Client: An isoleucine on a strand, flanked by leucines in a greasy patch, marks this site on the SpaA-like prealbumin fold domain-containing protein from Listeria grayi.

The target is: MTKGLLPGKYTIIETKAPPGYLRNTTAQNIIITENSLKPLEIVMINKPILGSVELIKKDAAAASKKLKGAEFKLLSKDGKTLKPQLLTDKEGKIIVRDLLPGEYIFKETKAPKGYLLSKVPLAFTIESNQTKTIKLIALNKKIKKKG

The starting antibody Fv is: VH: QVQLQQSGPGLVKPSGTLSLTCAVSGASVTSPFWWSWVRQSPGRGLEWIGGIDGDRETLYSPSLKSRVTMSVDQPKNQFSLHLTSVTAADTAVYYCARWTRSDQYWGQGTLVTVSS VL: DIQLTQSPSSLSVSVGDRVTITCRASQAIGLYLAWYQQKPGKAPKLLLYAADILQSGVPSRFSGSGSGTDFTLTISSLQPEDFATYYCQHYDDLIFFGGGTKVEIK

The two are predicted to dock like this:
């Protein structure tokens, strides 16, 4: 409610976003007249800051060896499936974008060929102002062969 | 915020059973974490006891396996440790933890003394 | 069973010093090594996993190196809040801890 303003043209801009939101850079122009019978109401919409995560799968014995073909689920902290099938690419990477603030879990569901499945999950947290990508490293151990 | 609150008796008689419970708030005990127990004593240092996952599968330290059981009480959102046939060597501070490779939450610790 | 031997068992150091702690495994463990910090009366806190990956929120003055059997934790410039006991841990199928290294004020 803008009271005490003289009639005329005004521009309203958001100078600071609420915590956890992107600033709305769209200016709104308003006109105040002497015949205004109600307070002027203006609505500005802010979009939340969304986070991202990068998981890299490596050989447990050889840090330079990245592993394609590991399959993961991305889960909420309560175990709800958010992404049911994520596969590491030729660089050993999975990238997930557009995550709301909260805690998340990667659970491996299929190991790369020749590797043992990792049963212990990886957890990470997206903070409300998280603009940098969270990085995680997951390891797989080769299946031991005799011969 | 995830919090782990431990409870259970701090004194256990020799040959008795050590029983501890860890109450979980801010997460579900059925979530796909390992719900783990670790103990610490001056003579033995830090020692992993074992864990139970959200699907009730267990993994126990080989040295304690014959005396250890772990369980989940889903309605109460708790997980528990039972260690039978205790001796003075089992005197330690016991910790529960929510366990992943990259992140962990720990209980406050409970000193359990095994004494007559 | 995997045995982890930490060296030294204790250190007397000053704020600002570079601190190096070593952990030796009784057999090759690849990159399955973590480092923990513990202050008196508190639970251990995870610092690093996979030998050299900092856990979220851990200051960059902490770093890890090594693979196989020989691992090192380094604190590049010790801060007052870094006086604590540090443990290495192997975490493959089973979990084993080192004996600890107490870092105390000189």
């Amino acid at each position: 409610m803008t009271k005490g303003l003289l009639p005329g043209k005004y521009t309203i801009i958001e100078t600071k976003a609420p915590p956890g939101y992107l600033r709305n850079t769209t200016a709104q122009n308003i006109i105040i007249t002497e015949n205004s019978l109600k307070p002027l109401e203006i609505v500005m919409i802010n979009k939340p800051i969304l986070g991202s995560v990068e998981l890299i799968k490596k050989d447990a014995a050889a840090a330079s060896k990245k592993l394609k073909g590991a399959e993961f689920k991305l889960l909420s902290k309560d175990g709800k499936t958010l992404k049911p099938q994520l596969l590491t690419d030729k660089e050993g990477k999975i990238i997930v974008r557009d995550l709301l603030p909260g805690e998340y879990i990667f659970k491996e569901t299929k190991a790369p060929k020749g590797y043992l499945l990792s049963k212990v999950p990886l957890a990470f947290t997206i903070e409300s102002n998280q603009t940098k990508t969270i990085k995680l490293i997951a390891l797989n151990k080769k299946i031991k062969k005799k011969g | 915020q995830v919090q782990l609150q431990q409870s259970g008796p701090g004194l256990v008689k020799p040959s008795g059973t050590l029983s501890l419970t860890c109450a979980v708030s801010g997460a579900s005990v059925t979530s796909p974490f390992w719900w783990s127990w670790v103990r610490q004593s001056p003579g033995r240092g830090l020692e992993w006891i074992g864990g139970i996952d959200g699907d009730r599968e267990t993994l126990y330290s080989p040295s304690l396996k014959s005396r250890v059981t772990m369980s989940v009480d889903q309605p109460k959102n708790q997980f528990s440790l039972h260690l039978t046939s205790v001796t003075a060597a089992d005197t330690a501070v016991y910790y529960c933890a929510r366990w992943t490779r990259s992140d962990q939450y720990w209980g406050q610790g409970t000193l359990v003394t095994v004494s007559s | 069973d995997i045995q982890l031997t930490q060296s030294p068992s204790s250190l007397s150091v000053s704020v600002g010093d570079r601190v190096t702690i070593t952990c030796r495994a009784s057999q090759a463990i690849g990159l399955y090594l973590a480092w923990y910090q513990q202050k008196p009366g508190k639970a251990p806190k995870l610092l690093l996993y996979a030998a050299d990956i900092l856990q979220s929120g851990v200051p960059s003055r902490f770093s890890g190196s090594g693979s196989g059997t020989d691992f090192t934790l380094t604190i590049s410039s010790l801060q007052p809040e870094d006086f604590a006991t540090y443990y290495c841990q192997h975490y493959d199928d089973l979990i084993f801890f080192g004996g600890g290294t107490k870092v105390e004020i000189k």

Consultant: That is Ile137. Binder residues take HC or LC, for heavy or light chain, numbered sequentially along each; unprefixed residues are the target's. All structures and outcomes here are computed predictions, untested by experiment.

Client: The first candidate has arginine in place of HC Ser31 and glutamine in place of LC Tyr49. The originals hydrogen-bond to the backbones of Lys77 and Ile137, respectively. Is it correct that it outperforms the start?

Consultant: No, it is predicted to underperform badly. No reliable bound arrangement emerges, so neither swap can be singled out. The start remains our baseline.

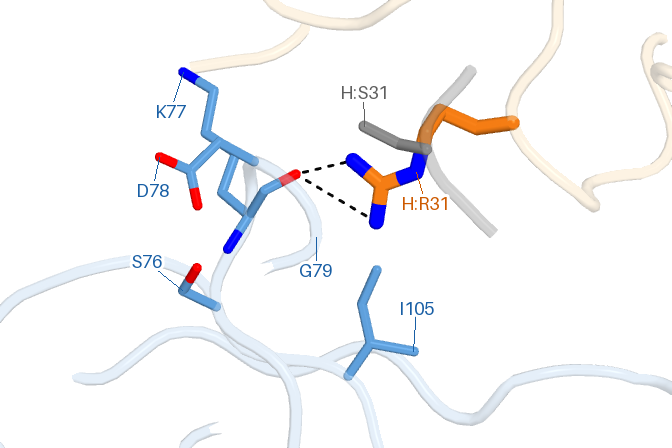
Arginine in place of HC Ser31 near Lys77 and Asp78, with the old side chain gray, the new orange and the target blue. Each close-up shows one of several predicted models, with close polar atoms joined by dashes; some don't hold up in repeat predictions, and the text doesn't count them.

Client: Consider arginine in place of HC Ser31 again, with glutamate in place of LC Asp93, which grazes Lys141. Worth it?

Consultant: Probably not; predicted binding falls sharply, again without a dependable structure. The shared arginine is the suspect, perhaps too long or too positive beside Lys77, but it never appears alone.

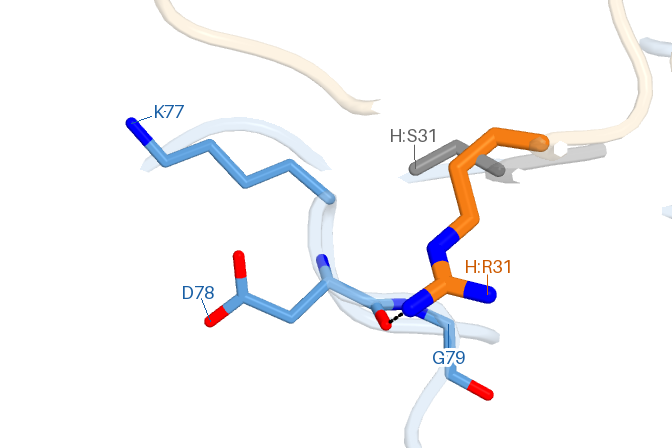
Arginine in place of HC Ser31, beside Lys77, Asp78 and Gly79.

Client: Take arginine in place of HC Ser28, which brushes Asp78; lysine in place of HC Pro32, which rests on Leu75 and Ile105; and tryptophan in place of LC Leu31, which contacts Ala60, Ala63 and Leu139. Does that affect binding at all?

Consultant: Yes, it greatly weakens predicted binding, and the binder's placement becomes uncertain. Charge against hydrophobic residues or crowding by tryptophan could be responsible.

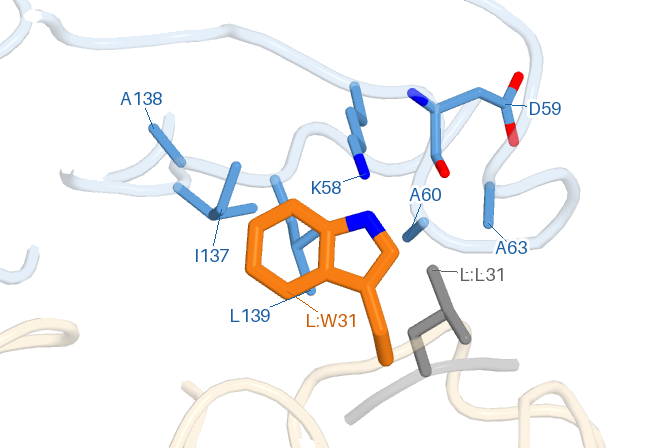
Tryptophan in place of LC Leu31, overlaid on the earlier design's pose near Ala60, Ala63 and Leu139.

Client: HC Asp55 just reaches Lys107. Is binding worse or better with tryptophan in its place?

Consultant: Worse, by prediction. The ring does lie against Lys107, so contacts alone don't explain it; losing a negative charge near that lysine may matter.

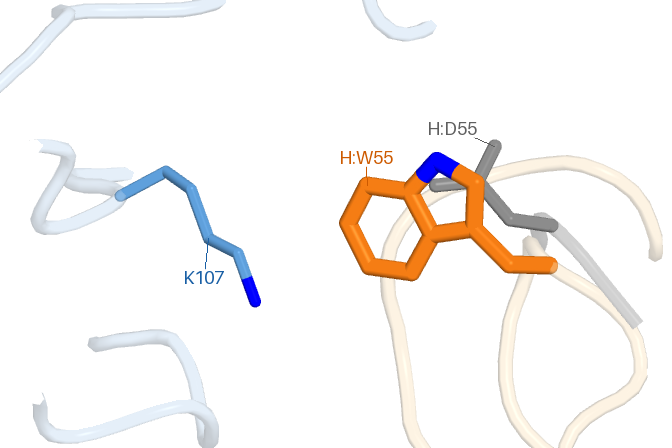
Tryptophan in place of HC Asp55, beside Lys107.

Client: Next is phenylalanine in place of HC Tyr105, which skims Glu103, with valine in place of LC Ile53, which sits against Ile137. Is it fair to say this beats the baseline?

Consultant: Yes, it is predicted to, and both swaps carry forward. Each trims a side chain while keeping the same contacts, which leaves the gain unexplained.

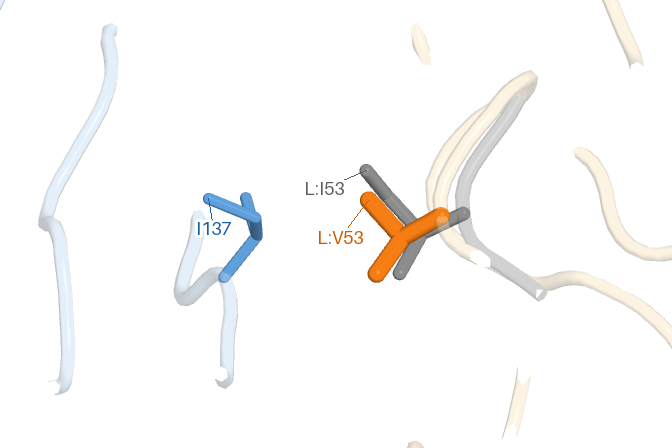
Valine in place of LC Ile53, beside Ile137.

Client: HC Thr100 lies along Pro121, Leu122 and Ala123, hydrogen-bonding to Ala123's backbone. Is alanine in its place worthwhile?

Consultant: Not for binding; little change is expected. Alanine keeps only Pro121, while HC Phe33 picks up Ala123, possibly compensating. The baseline stands.

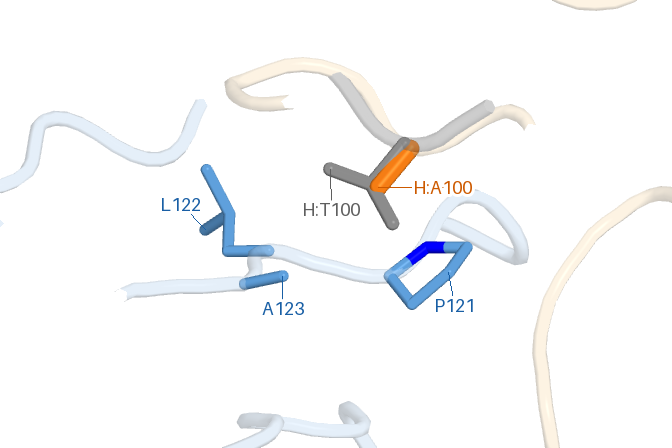
Alanine in place of HC Thr100, with Pro121, Leu122 and Ala123.

Client: Suppose we put asparagine in place of HC Ser102, which bonds to Ala123's backbone; tyrosine in place of HC Phe105, marginally touching Glu103; and leucine in place of LC Ile95, which has no lasting contact. Any effect?

Consultant: Not really; the prediction is neutral, so none is kept. Asparagine retains the bond and adds Leu122. HC Trp34 and HC Arg101 gain hydrogen bonds, while HC Asp103 loses Ala123. Extra contacts need not mean improvement.

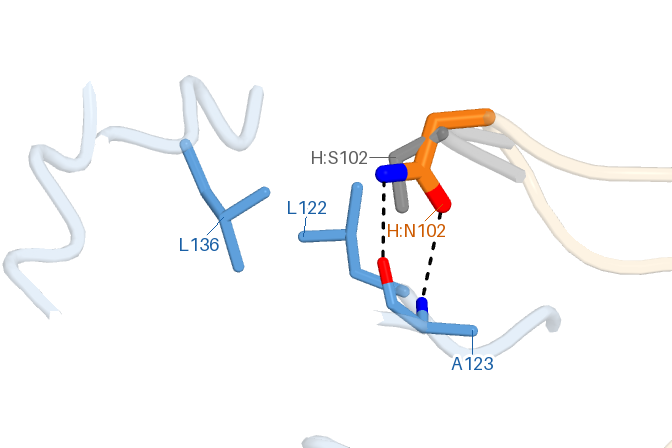
Asparagine in place of HC Ser102, near Leu122 and Ala123.

Client: LC Tyr49, a framework residue, presses on Ile137 and hydrogen-bonds to its backbone. Worse or better with isoleucine in its place?

Consultant: Far worse, as modelled. Isoleucine hardly reaches Ile137 and has no hydroxyl. Tyrosine's reach and polar tip probably both count, which also fits the earlier glutamine candidate.

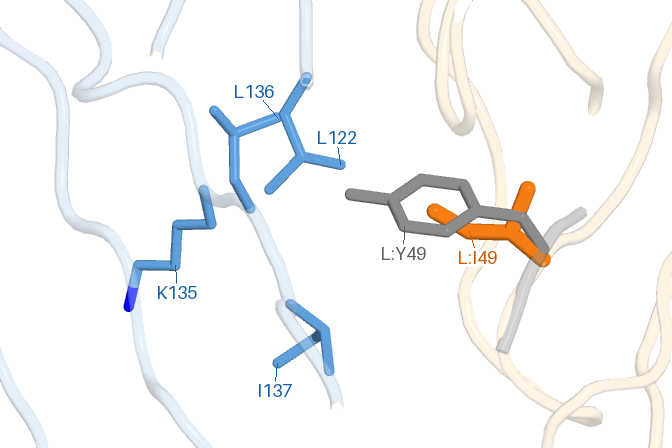
Isoleucine in place of LC Tyr49, near Leu136 and Ile137.

Client: Back to the serine bonded to Ala123: does tyrosine in place of HC Ser102 outperform the baseline?

Consultant: No, it is predicted to underperform. Tyrosine meets Leu122 and Ile137 and bonds to Ile137's backbone, but the Ala123 bond goes, as does HC Asp103's contact there. Serine and asparagine both keep that bond, suggesting a small polar residue fits best.

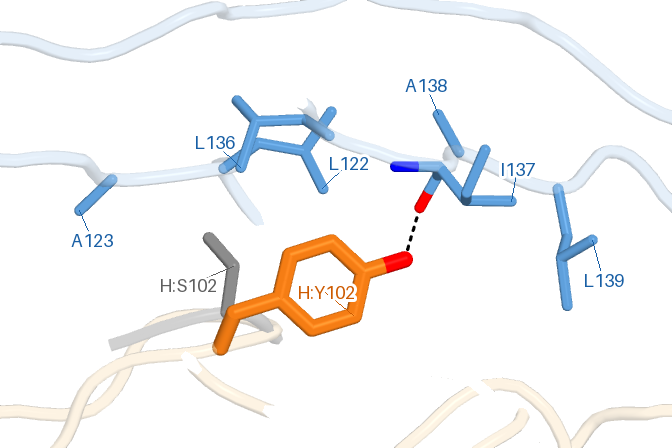
Tyrosine in place of HC Ser102, near Leu122, Ala123 and Ile137.

Client: I'm thinking about glycine in place of HC Pro32, now against Gly79 and Ile105; glutamine in place of HC Arg101, which touches Val120 and bonds to Pro121; and glycine in place of LC Leu31, on Ala60, Ala63 and Leu139. Worth it?

Consultant: Not for binding, which is expected to stay level, so the baseline holds. Both glycines shed packing, while glutamine adds Leu122 and a bond to Val120's backbone. The backbone-to-backbone bonds with Pro121 and Ala60 survive, and new contacts from HC Ser28, HC Phe33 and HC Trp34 may offset the losses.

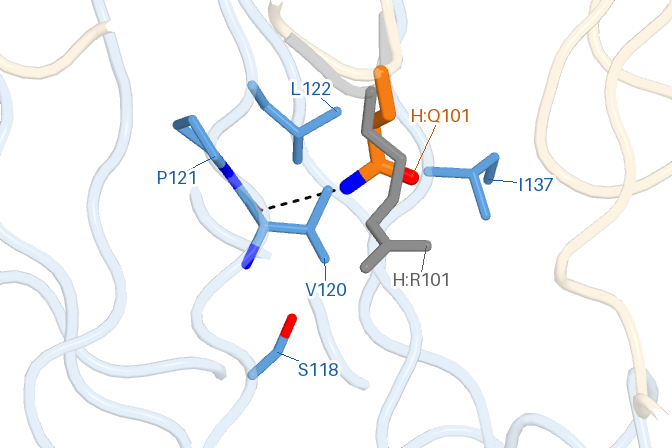
Glutamine in place of HC Arg101, along Val120, Pro121 and Leu122.

Client: Does it do anything to pair tyrosine in place of HC Phe105, at the fringe of Glu103, with glycine in place of LC Leu31, on that same Ala60 patch?

Consultant: Yes, it weakens computed binding. Glycine keeps the backbone bond but gives up packing against Ala60, Ala63 and Leu139. Each swap also appears in a neutral candidate, so the cost seems to depend on its companions.

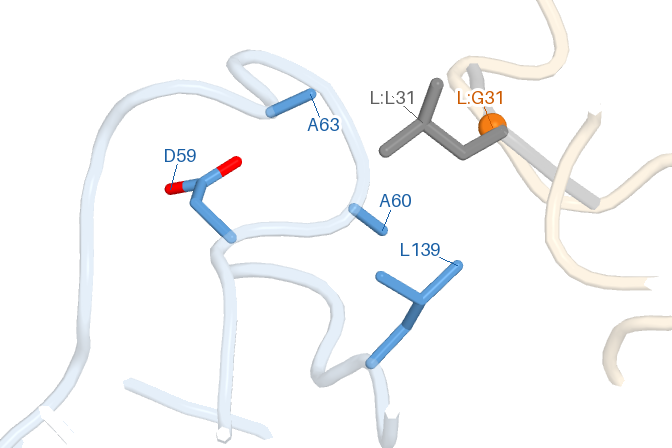
Glycine in place of LC Leu31, near Ala60, Ala63 and Leu139.

Client: HC Phe33 leans on Ile105. Is binding worse or better with tyrosine in its place?

Consultant: Better, the prediction says, and this becomes the baseline. The ring keeps Ile105 and adds Lys77; a hydroxyl plausibly suits that border between greasy and charged surface. Elsewhere, packing on Leu122 and Ile137 grows, and HC Asp103 no longer sits close to the like-charged Glu103.

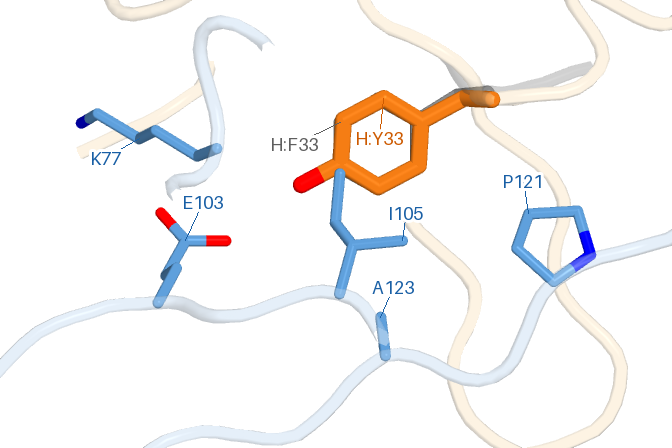
Tyrosine in place of HC Phe33, with Lys77 and Ile105.

Client: Now take asparagine in place of HC Gly26, whose backbone bonds to Lys77; glycine in place of HC Pro32, on Leu75, Gly79 and Ile105; and asparagine in place of HC Ser102, on Leu122 and Ala123. Is it correct that this outperforms the baseline?

Consultant: Correct, as predicted, and all three carry forward. The first two positions loosen their contacts, while HC Asn102 keeps serine's. HC Glu57 gains a salt bridge to Lys119 and HC Arg101 a bond to Ser118, though HC Ser31 and HC Thr100 lose hydrogen bonds. The binder may settle toward the Lys119 loop, but no single swap earns the credit.

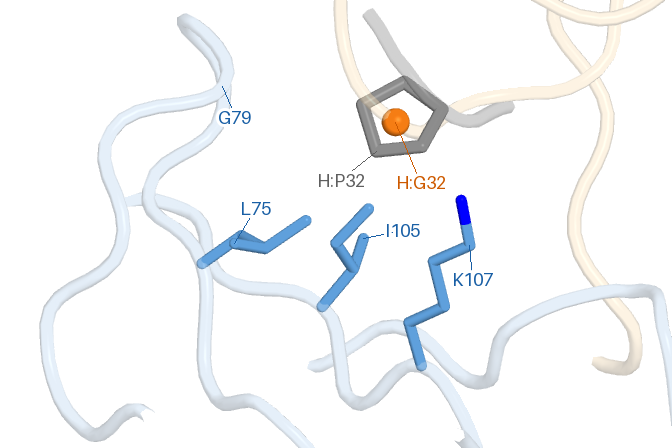
Glycine in place of HC Pro32, near Leu75, Gly79 and Ile105.

Client: How about valine in place of LC Leu31, still contacting Ala60, Ala63 and Leu139, plus valine in place of LC Ala50, against Ile137? Worth doing?

Consultant: Not for binding; no real change is expected, and neither is adopted. The valines add packing on Ala60 and Leu139, respectively, while HC Arg101 loses some on Pro121. Modest hydrophobic residues seem interchangeable here.

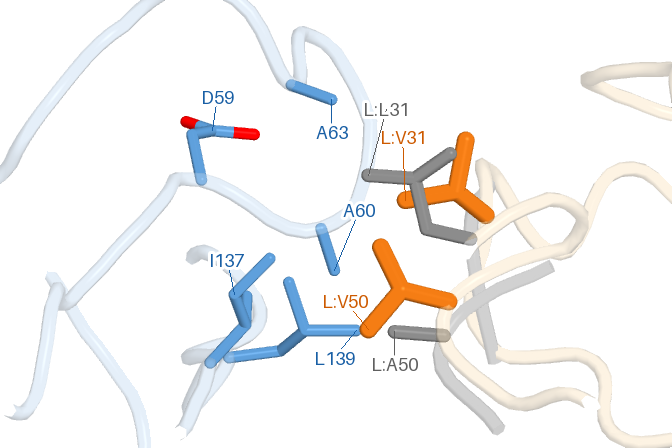
Valines in place of LC Leu31 and LC Ala50, near Ala60, Ile137 and Leu139.

Client: Does anything happen with leucine in place of HC Glu57, the salt-bridge partner of Lys119, and leucine in place of HC Phe105, now without stable target contact?

Consultant: Not really; predicted binding is about equal, so the baseline stays. HC Leu57 only grazes Lys119, and HC Leu105 remains uninvolved. LC Asp93 trades its bond to that lysine's backbone for a salt bridge, perhaps replacing the lost one.

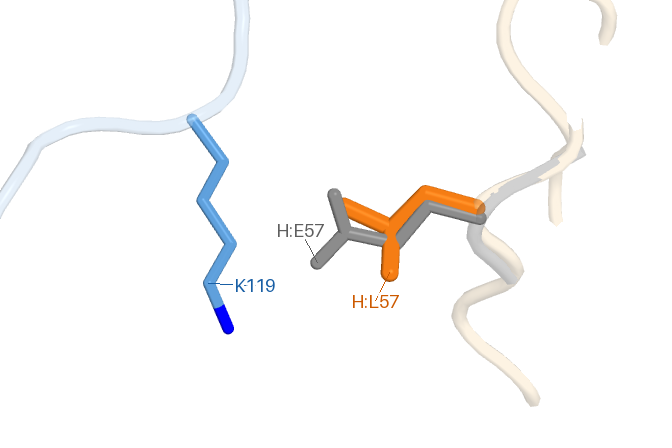
Leucine in place of HC Glu57, beside Lys119.

Client: Which design comes out best overall?

Consultant: The one with HC Asn26, Gly32, Tyr33, Asn102 and Phe105, plus LC Val53. It is predicted to bind far better than the start, with a confidently modelled interface.

Its sequence is: VH: QVQLQQSGPGLVKPSGTLSLTCAVSNASVTSGYWWSWVRQSPGRGLEWIGGIDGDRETLYSPSLKSRVTMSVDQPKNQFSLHLTSVTAADTAVYYCARWTRNDQFWGQGTLVTVSS VL: DIQLTQSPSSLSVSVGDRVTITCRASQAIGLYLAWYQQKPGKAPKLLLYAADVLQSGVPSRFSGSGSGTDFTLTISSLQPEDFATYYCQHYDDLIFFGGGTKVEIK

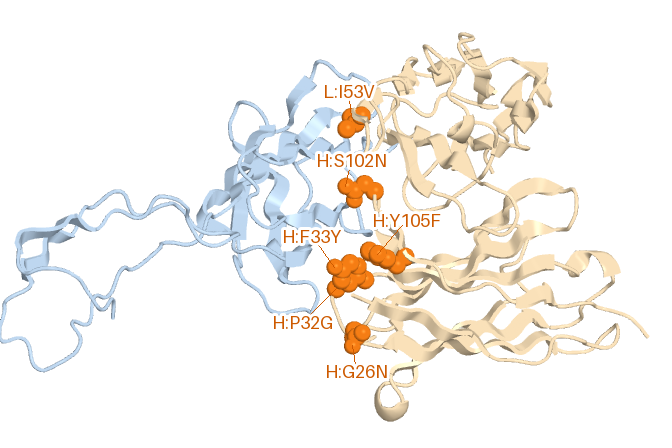
The final complex, with the target pale blue, the binder pale orange and side chains that differ from the start as orange spheres.

Client: So what does this target want from a binder?

Consultant: The predictions favor hydrophobic packing combined with hydrogen bonds to the target's backbone. The clearest cases are tyrosine at LC 49 against Ile137, tyrosine at HC 33 between Ile105 and Lys77, and a small polar residue at HC 102 reaching Ala123's backbone.

HC Trp34, HC Thr100 and HC Arg101 cover the stretch from Ser118 to Ala123. LC Tyr32 and modest hydrophobic residues at LC 31, 50 and 53 cover Ala60, Ile137 and Leu139. Salt bridges join HC Arg98 to Glu103, LC Asp92 to Lys141 and HC Glu57 to Lys119, though the first two are never varied and the last looks replaceable.

The predictions argue against replacing LC Tyr49 and against bulky aromatics at HC 55 or 102. Less certainly, since those swaps come only in combinations, they also disfavor added positive charge at HC 28, 31 and 32.